A binder for this site on NusB, a transcription antitermination protein from Spiroplasma, has to cover exposed leucine, valine and tyrosine side chains while accommodating the charged and polar groups among them. Burying nonpolar surface is generally favorable, but a polar group that loses its water needs a new partner.

Target sequence: MEKKISELKNRRRKAIQILYRLFLLDENTNKIKQEVLDGFQLETFDEELNDYILDLLENTEEYKDIISELLPETWNWTRLPKVIQSILINAIYEIRKEITPKAVVINESIELTREYLPSFETSFVNGLLDNVKIEN

The starting design is an 83-residue minibinder that meets NusB with helices 1 and 3: QITYNKYRKKVFDIFNKLLDAKFKGEYDKLIEYYEELNYLEDEVKELLEDPDVDEEDKKVLREILEQIDPLKELAEEMIEAHQ

In silico complex, binder last:
């Protein structure tokens, strides 16, 4: 049957953790993927979670480009705090792959922004993600 | 032995613990993990002054130190917002 809401929220948090390491360390995705496969980041084996994370990492550069196109003129990728980068990349993955309805992704991303970086303008997150389109 | 993976793993571990503590509302653990960052920072600074650590390792340690600063800022924000 469908995953519980709590399981989906936990998956989202794990994805954000891994993306944060990618952006914090400015590493290529292959090194991070190998760390995931070696079990450094996931305490229990979960094939669906692993597949999610590996597929997410494969698409990260494309999603950076999407964000860069959607950013206001005075913003660029490097101006975004790394935790916000992480929230947005996972959010775009969920929206474009139709894993989670867009409205749900936006609300969850705003919640995470308030939780992890409350000084950041959540209207920014809402406005950016509202413009993201489903992958064809 | 000092390896890039050891310190990189420590930074990752602390970040994961901060997020988990925030999710669970465990304020005392946020403070504890912030102190782990300060300790890790001091350890890295000591290694950077150690003449027995070669320059390739020091280059990596400088990168680790630069990664700690924004993580400390994130931890401070999480602690402040918990109130």
């Amino acid at each position: 049957m469908e995953k519980k809401i709590s399981e989906l929220k936990n998956r989202r948090r794990k994805a954000i953790q891994i993306l944060y390491r990618l952006f914090l360390l400015d590493e290529n995705t292959n090194k991070i993927k190998q760390e995931v496969l070696d079990g450094f980041q996931l305490e229990t084996f979960d094939e669906e979670l692993n597949d999610y994370i590996l597929d997410l990492l494969e698409n990260t550069e494309e999603y950076k480009d999407i964000i860069s196109e959607l950013l206001p003129e005075t913003w660029n990728w490097t101006r975004l705090p790394k935790v916000i980068q992480s929230i947005l990349i996972n959010a775009i993955y969920e929206i474009r792959k139709e894993i989670t309805p867009k409205a749900v992704v936006i609300n969850e991303s705003i919640e995470l922004t308030r939780e992890y970086l409350p000084s950041f303008e959540t209207s920014f997150v809402n406005g950016l993600l509202d413009n993201v389109k489903i992958e064809n | 032995q000092i390896t890039y993976n050891k310190y990189r793993k420590k930074v990752f571990d602390i970040f994961n613990k901060l997020l988990d503590a925030k999710f669970k509302g465990e304020y005392d653990k946020l403070i504890e993990y912030y102190e782990e960052l300060n300790y890790l920072e001091d350890e890295v600074k000591e290694l950077l002054e150690d003449p027995d650590v070669d320059e390739e390792d020091k280059k990596v340690l400088r990168e680790i130190l630069e990664q700690i600063d924004p993580l400390k800022e994130l931890a401070e924000e999480m602690i402040e917002a918990h109130q």

All structures and effects described here come from computation, and none has been checked by experiment. Each variant is made from, and compared with, the working design, meaning the best one so far.

## Variant 1: L71E

L71E, in helix 3, lowers predicted affinity. The leucine only grazes target Y20, yet with glutamate the binder has no reliable modelled placement. A charge may be costly in this partly nonpolar setting.

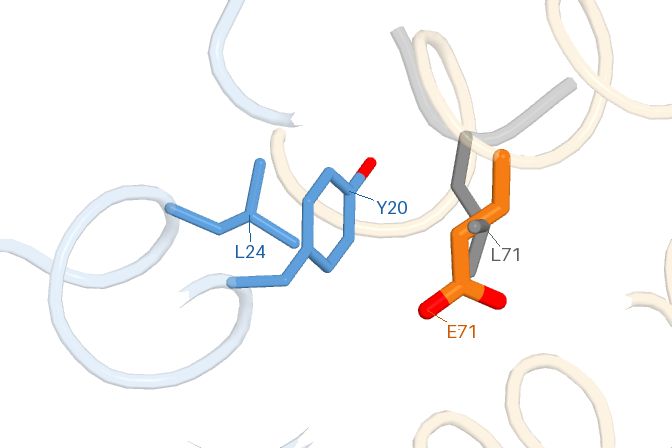
L71E beside target Y20 and L24, with the old side chain gray, the new one orange and target residues blue. Here and below, any dashes link polar atoms that lie close in one sampled model; only those that persist from model to model count as bonds in the text.

## Variant 2: N16D, Q67E, L74F

Together, N16D, Q67E and L74F are predicted to impair binding. Beforehand, N16 hydrogen-bonds to target Q41, Q67 rests against target L24 and L25, and L74 skims target Y20 and Y116. The variant's placement is uncertain, and no single edit can be blamed.

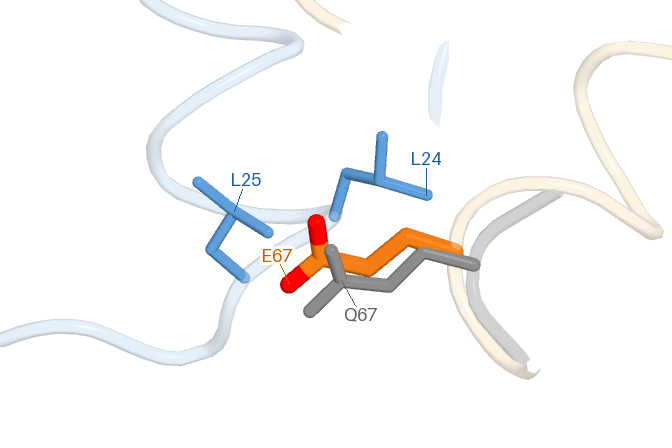
Q67E near target L24 and L25, with the variant overlaid on the earlier pose.

## Variant 3: R8H

Predicted affinity is lower with R8H in helix 1. The arginine forms salt bridges with target E27 and E35, although it also lies near the positive target K31. Shorter and mostly neutral, histidine probably cannot replace those bridges, but its modelled position is unreliable.

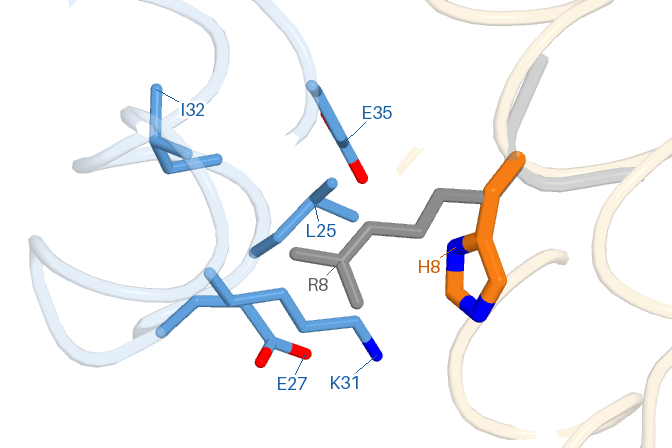
R8H overlaid on the earlier pose, near target E27, K31 and E35.

## Variant 4: T3D, F12Y, P70E

T3D, F12Y and P70E raise predicted affinity, and all enter the working design. Y12 keeps the phenylalanine's packing against target R21 and L25 and adds a hydrogen bond to target Q41. Where P70 hardly reached NusB, E70 contacts target L24 and engages target K82 through a salt bridge and a backbone hydrogen bond. Loop position 3 has no lasting contact either way.

The binder also shifts, bringing V11 onto target L25 and parting R8 from target E27 and K31. The new polar pairings plausibly help, though no edit is tested alone.

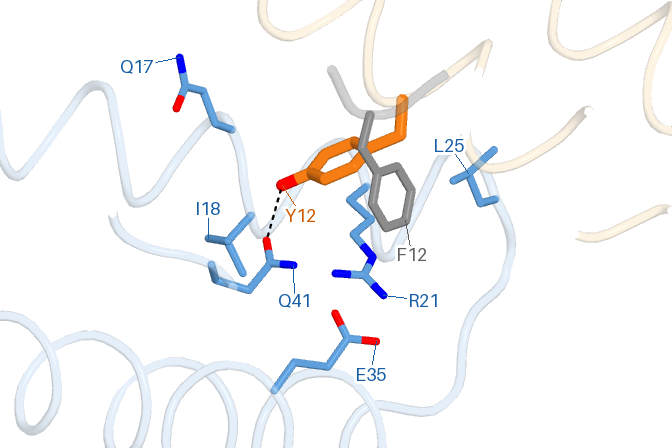
F12Y among target Q17, R21, L25 and Q41.

## Variant 5: K22Q

K22Q leaves predicted affinity about the same and is not kept. Both side chains lie against target E115 from helix 1. Glutamine adds a hydrogen bond to that residue's backbone, while binder V11 loses touch with target L25.

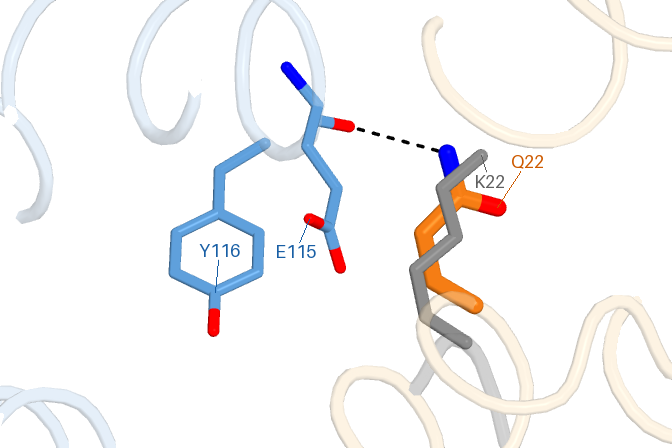
K22Q beside target E115 and Y116.

## Variant 6: N16Q

N16Q makes no appreciable difference to predicted binding, so N16 stays. Either amide only brushes target Q17, and the extra length finds no new partner.

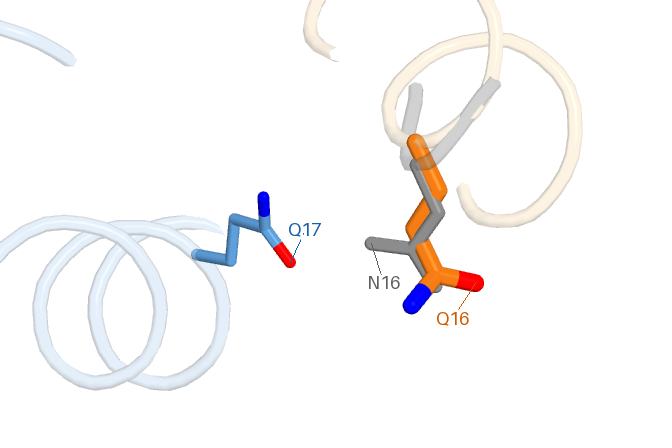
N16Q next to target Q17.

## Variant 7: F23L

F23L, in helix 1, is predicted to improve binding and joins the working design. Both residues lean on target R13, so the contacts do not explain the gain.

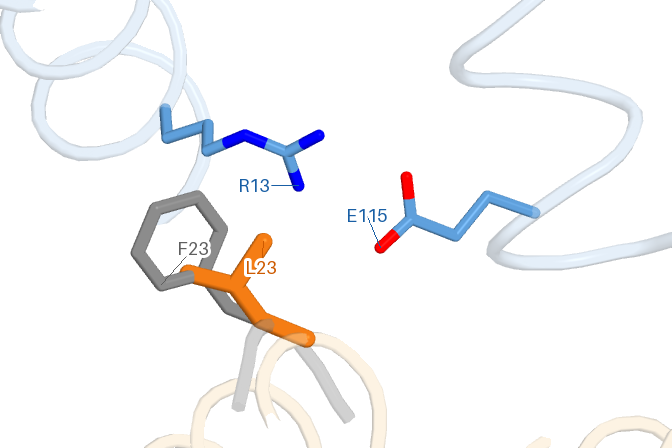
F23L with target R13 and E115.

## Variant 8: V11I, Q67W, M78I

Predicted affinity is much lower with V11I, Q67W and M78I. In the working design, V11 touches target L25, M78 touches target Y116, and Q67 hydrogen-bonds to the backbone of target L24. No dependable complex emerges for the variant. Tryptophan's bulk is one possible cause.

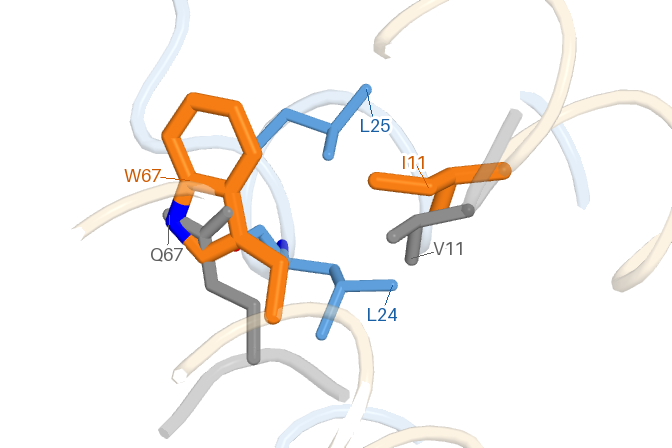
Q67W and V11I beside target L24 and L25.

## Variant 9: F15L, L23S, Q67E

F15L, L23S and Q67E are predicted to impair binding severely, and the binder's placement becomes uncertain. The edits remove the ring lying on target Q17 and Y20, shrink the side chain against target R13, and take away the amide that donates to target L24's backbone. Any of these losses could matter.

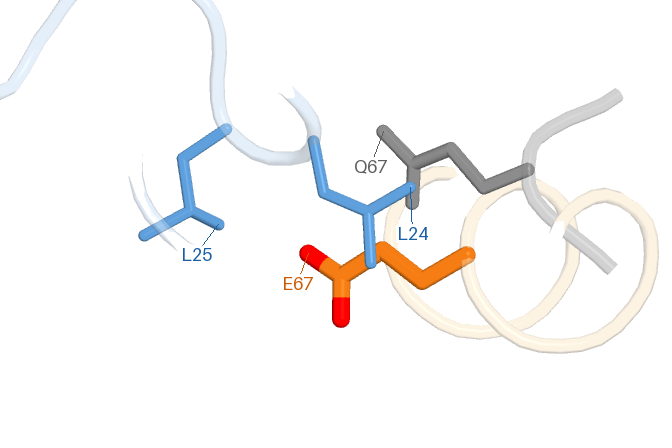
Q67E with target L24 and L25.

## Variant 10: L19F, K22Y, Q67M

Combining L19F, K22Y and Q67M sharply lowers predicted affinity. L19 normally fits against target Q17 and Y116, with K22 against target E115. Rings may crowd this patch, and methionine cannot donate Q67's hydrogen bond, but there is no trustworthy modelled arrangement to confirm either idea.

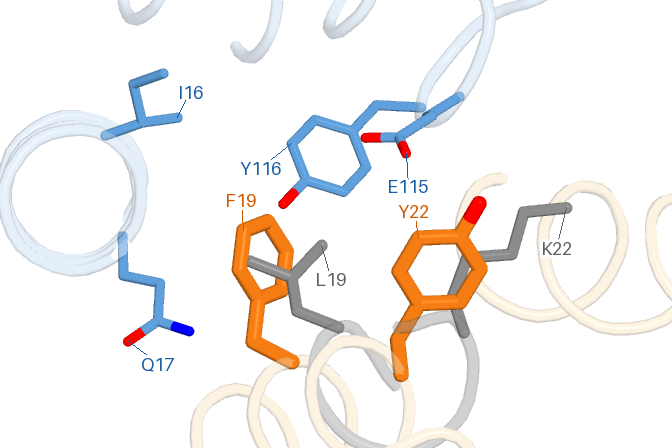
L19F and K22Y near target Q17, E115 and Y116.

## Variant 11: Y12D

Y12D gives far lower predicted affinity. The tyrosine lies against target R21, whereas the aspartate variant finds no convincing fit. Although an acid could in principle pair with arginine, this position appears to need the ring's broad surface.

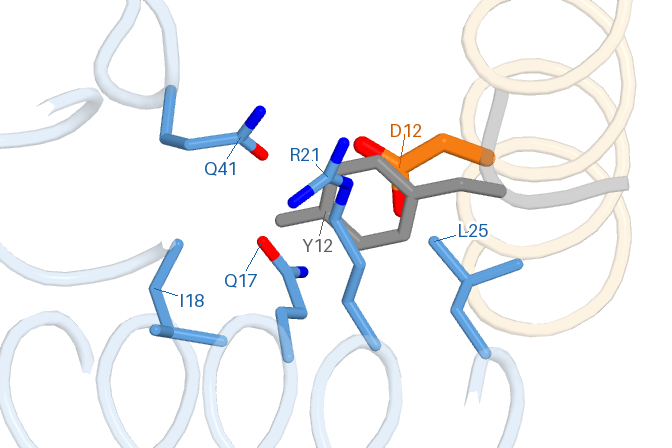
Y12D among target Q17, R21, L25 and Q41.

## Variant 12: K9E

K9E gives far higher predicted affinity and is carried forward. The lysine has no stable partner, while glutamate reaches from helix 1 to form a salt bridge with target R21. Charge complementarity is the likely reason.

Nearby, binder Y12 gains packing on target Y20 and a hydrogen bond to target Q17's backbone, and V11 meets target L24. Binder Q67, E70 and L71 give up some packing.

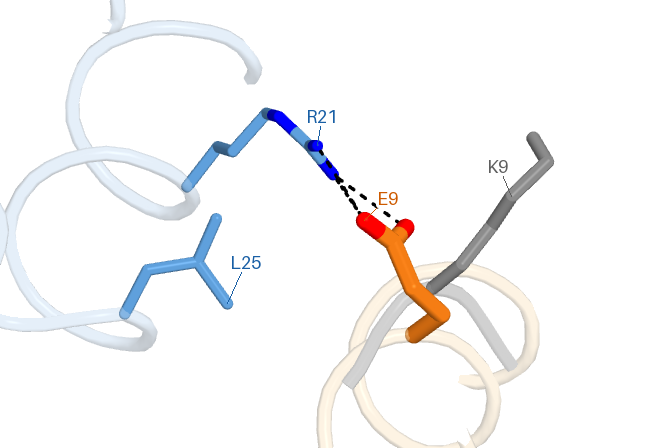
K9E beside target R21 and L25.

## Variant 13: N16H

N16H is predicted to impair binding. Histidine preserves the hydrogen bond and packing with target Q17, so the cost may be indirect: binder Y12 trades its contacts with target Y20, L24 and the Q17 backbone for other contacts with Q17.

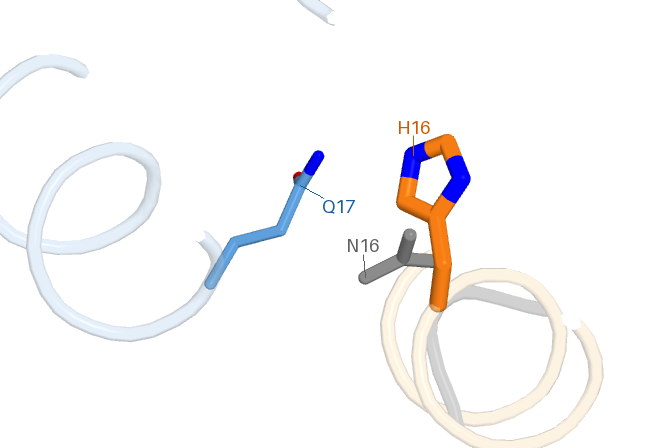
N16H next to target Q17.

## Variant 14: Q67Y

With Q67Y, predicted affinity falls steeply. Tyrosine touches target L24 and K82 but lacks glutamine's hydrogen bond to the L24 backbone, and binder E70 loses its salt bridge to target K82. The ring's packing seems a poor exchange for these polar links.

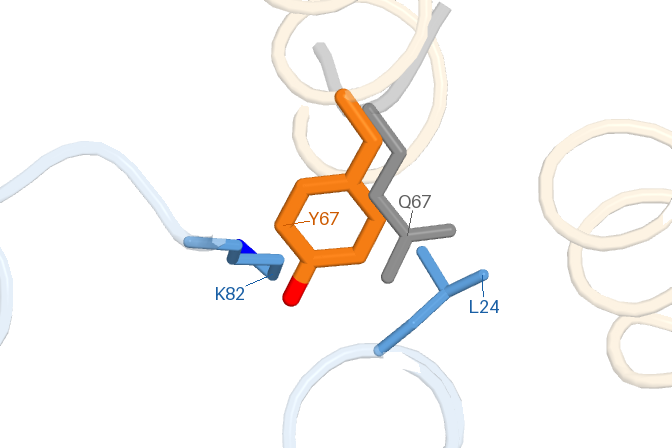
Q67Y with target L24 and K82.

## Variant 15: R8H, E9L, A81T

R8H, E9L and A81T lower predicted affinity by a wide margin. H8 still touches target L25, and T81 sits more fully against target P118. L9 contacts target R21 without the salt bridge, and binder Y12 turns from target Y20 and L24 toward Q41. Losing the charge pair is a likely contributor, given variant 12, though E9L is not isolated.

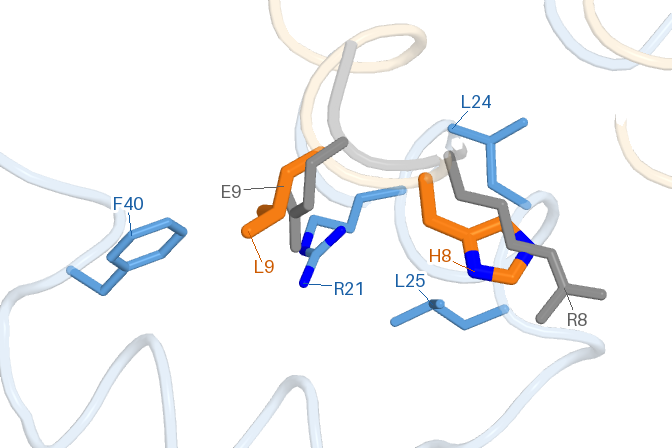
R8H and E9L near target R21, L24, L25 and F40.

## Variant 16: L71V

Predicted affinity is essentially unchanged by L71V, and L71 stays. Both residues make only glancing contact with target Y20. Alongside L71E, this suggests that the position tolerates a smaller nonpolar group better than an acid.

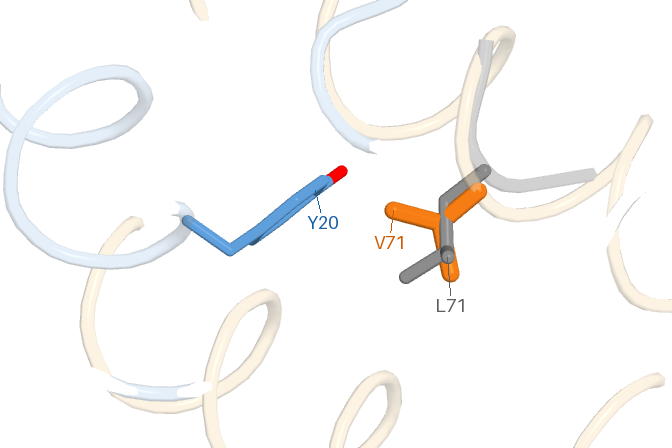
L71V beside target Y20.

## Variant 17: K22D

K22D is predicted to impair binding greatly. Lysine rests against target E115, while aspartate leaves the complex poorly defined. Since neutral glutamine is tolerated in variant 5, repulsion from E115 or shorter reach is a likelier cause than loss of the positive charge.

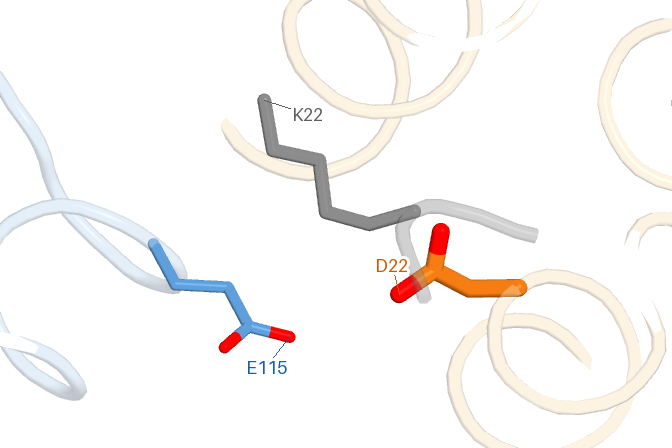
K22D next to target E115.

## Variant 18: Y12H, N16Q, L23Q

Y12H, N16Q and L23Q together yield much lower predicted affinity. H12 retains the ring packing but hydrogen-bonds to target R21 instead of the target Q17 backbone. Q16 loses the bond that N16 now makes to target Q17, and Q23 has no steady partner. A looser hold on Q17 may account for part of the drop.

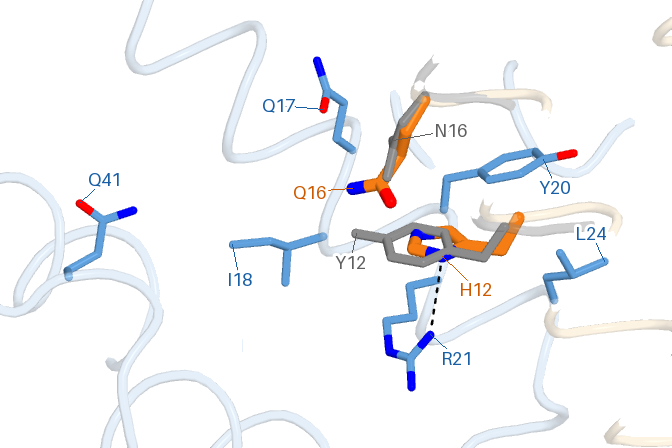
Y12H and N16Q among target Q17, Y20, R21 and L24.

## Variant 19: V11I, E77R, A81L

V11I, E77R and A81L bring a large fall in predicted affinity. From helix 3, E77 lies along the target's L117–S119 loop and hydrogen-bonds to the side chain and backbone of S119, whereas R77 only touches target P118. I11 still meets target L24, and L81 makes no lasting contact. The lost S119 bonds are a plausible cause, but the other edits may contribute.

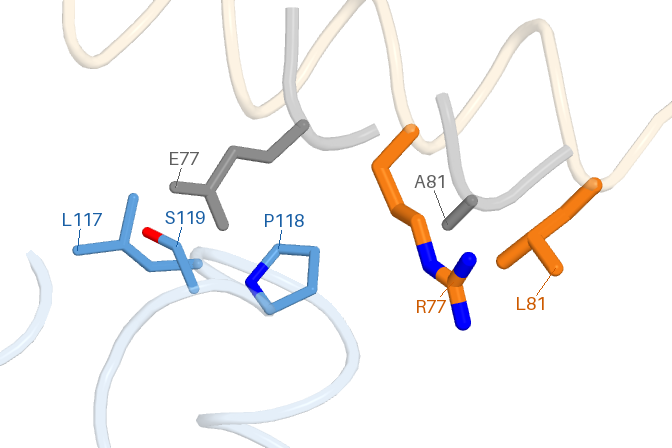
E77R and A81L beside target L117, P118 and S119.

## The final design

The best design is variant 12, carrying T3D, K9E, F12Y, F23L and P70E. Its predicted affinity is far higher than the starting design's, and its interface is modelled with confidence.

Final sequence: QIDYNKYREKVYDIFNKLLDAKLKGEYDKLIEYYEELNYLEDEVKELLEDPDVDEEDKKVLREILEQIDELKELAEEMIEAHQ

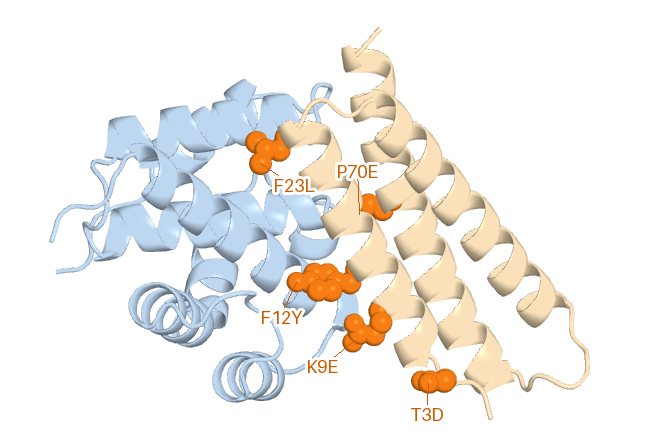
The final complex, with NusB pale blue, the binder pale orange and side chains that differ from the start as orange spheres.

## What the predictions favor

On helix 1, the predictions favor glutamate at position 9, paired with target R21, and tyrosine at 12, covering target Y20, R21 and L24 while bonding to the Q17 backbone. Binder V11, F15 and L19 supply nonpolar packing around them. Leucine is preferred to phenylalanine at 23, and asparagine to histidine at 16.

On helix 3, the favored design uses polar side chains that reach the target's backbone: Q67 to target L24, E70 to target K82 and E77 to target S119. Support for the two glutamates comes from contacts and combined edits only. Binder L74 and M78 cover target V83 and Y116, respectively.

The predictions argue against aspartate at binder positions 12 and 22, glutamate at 71 and a bulky aromatic at 67. Acids appear useful where NusB offers a positive charge or hydrogen-bond donor within reach, and costly where they replace nonpolar packing or face another acid.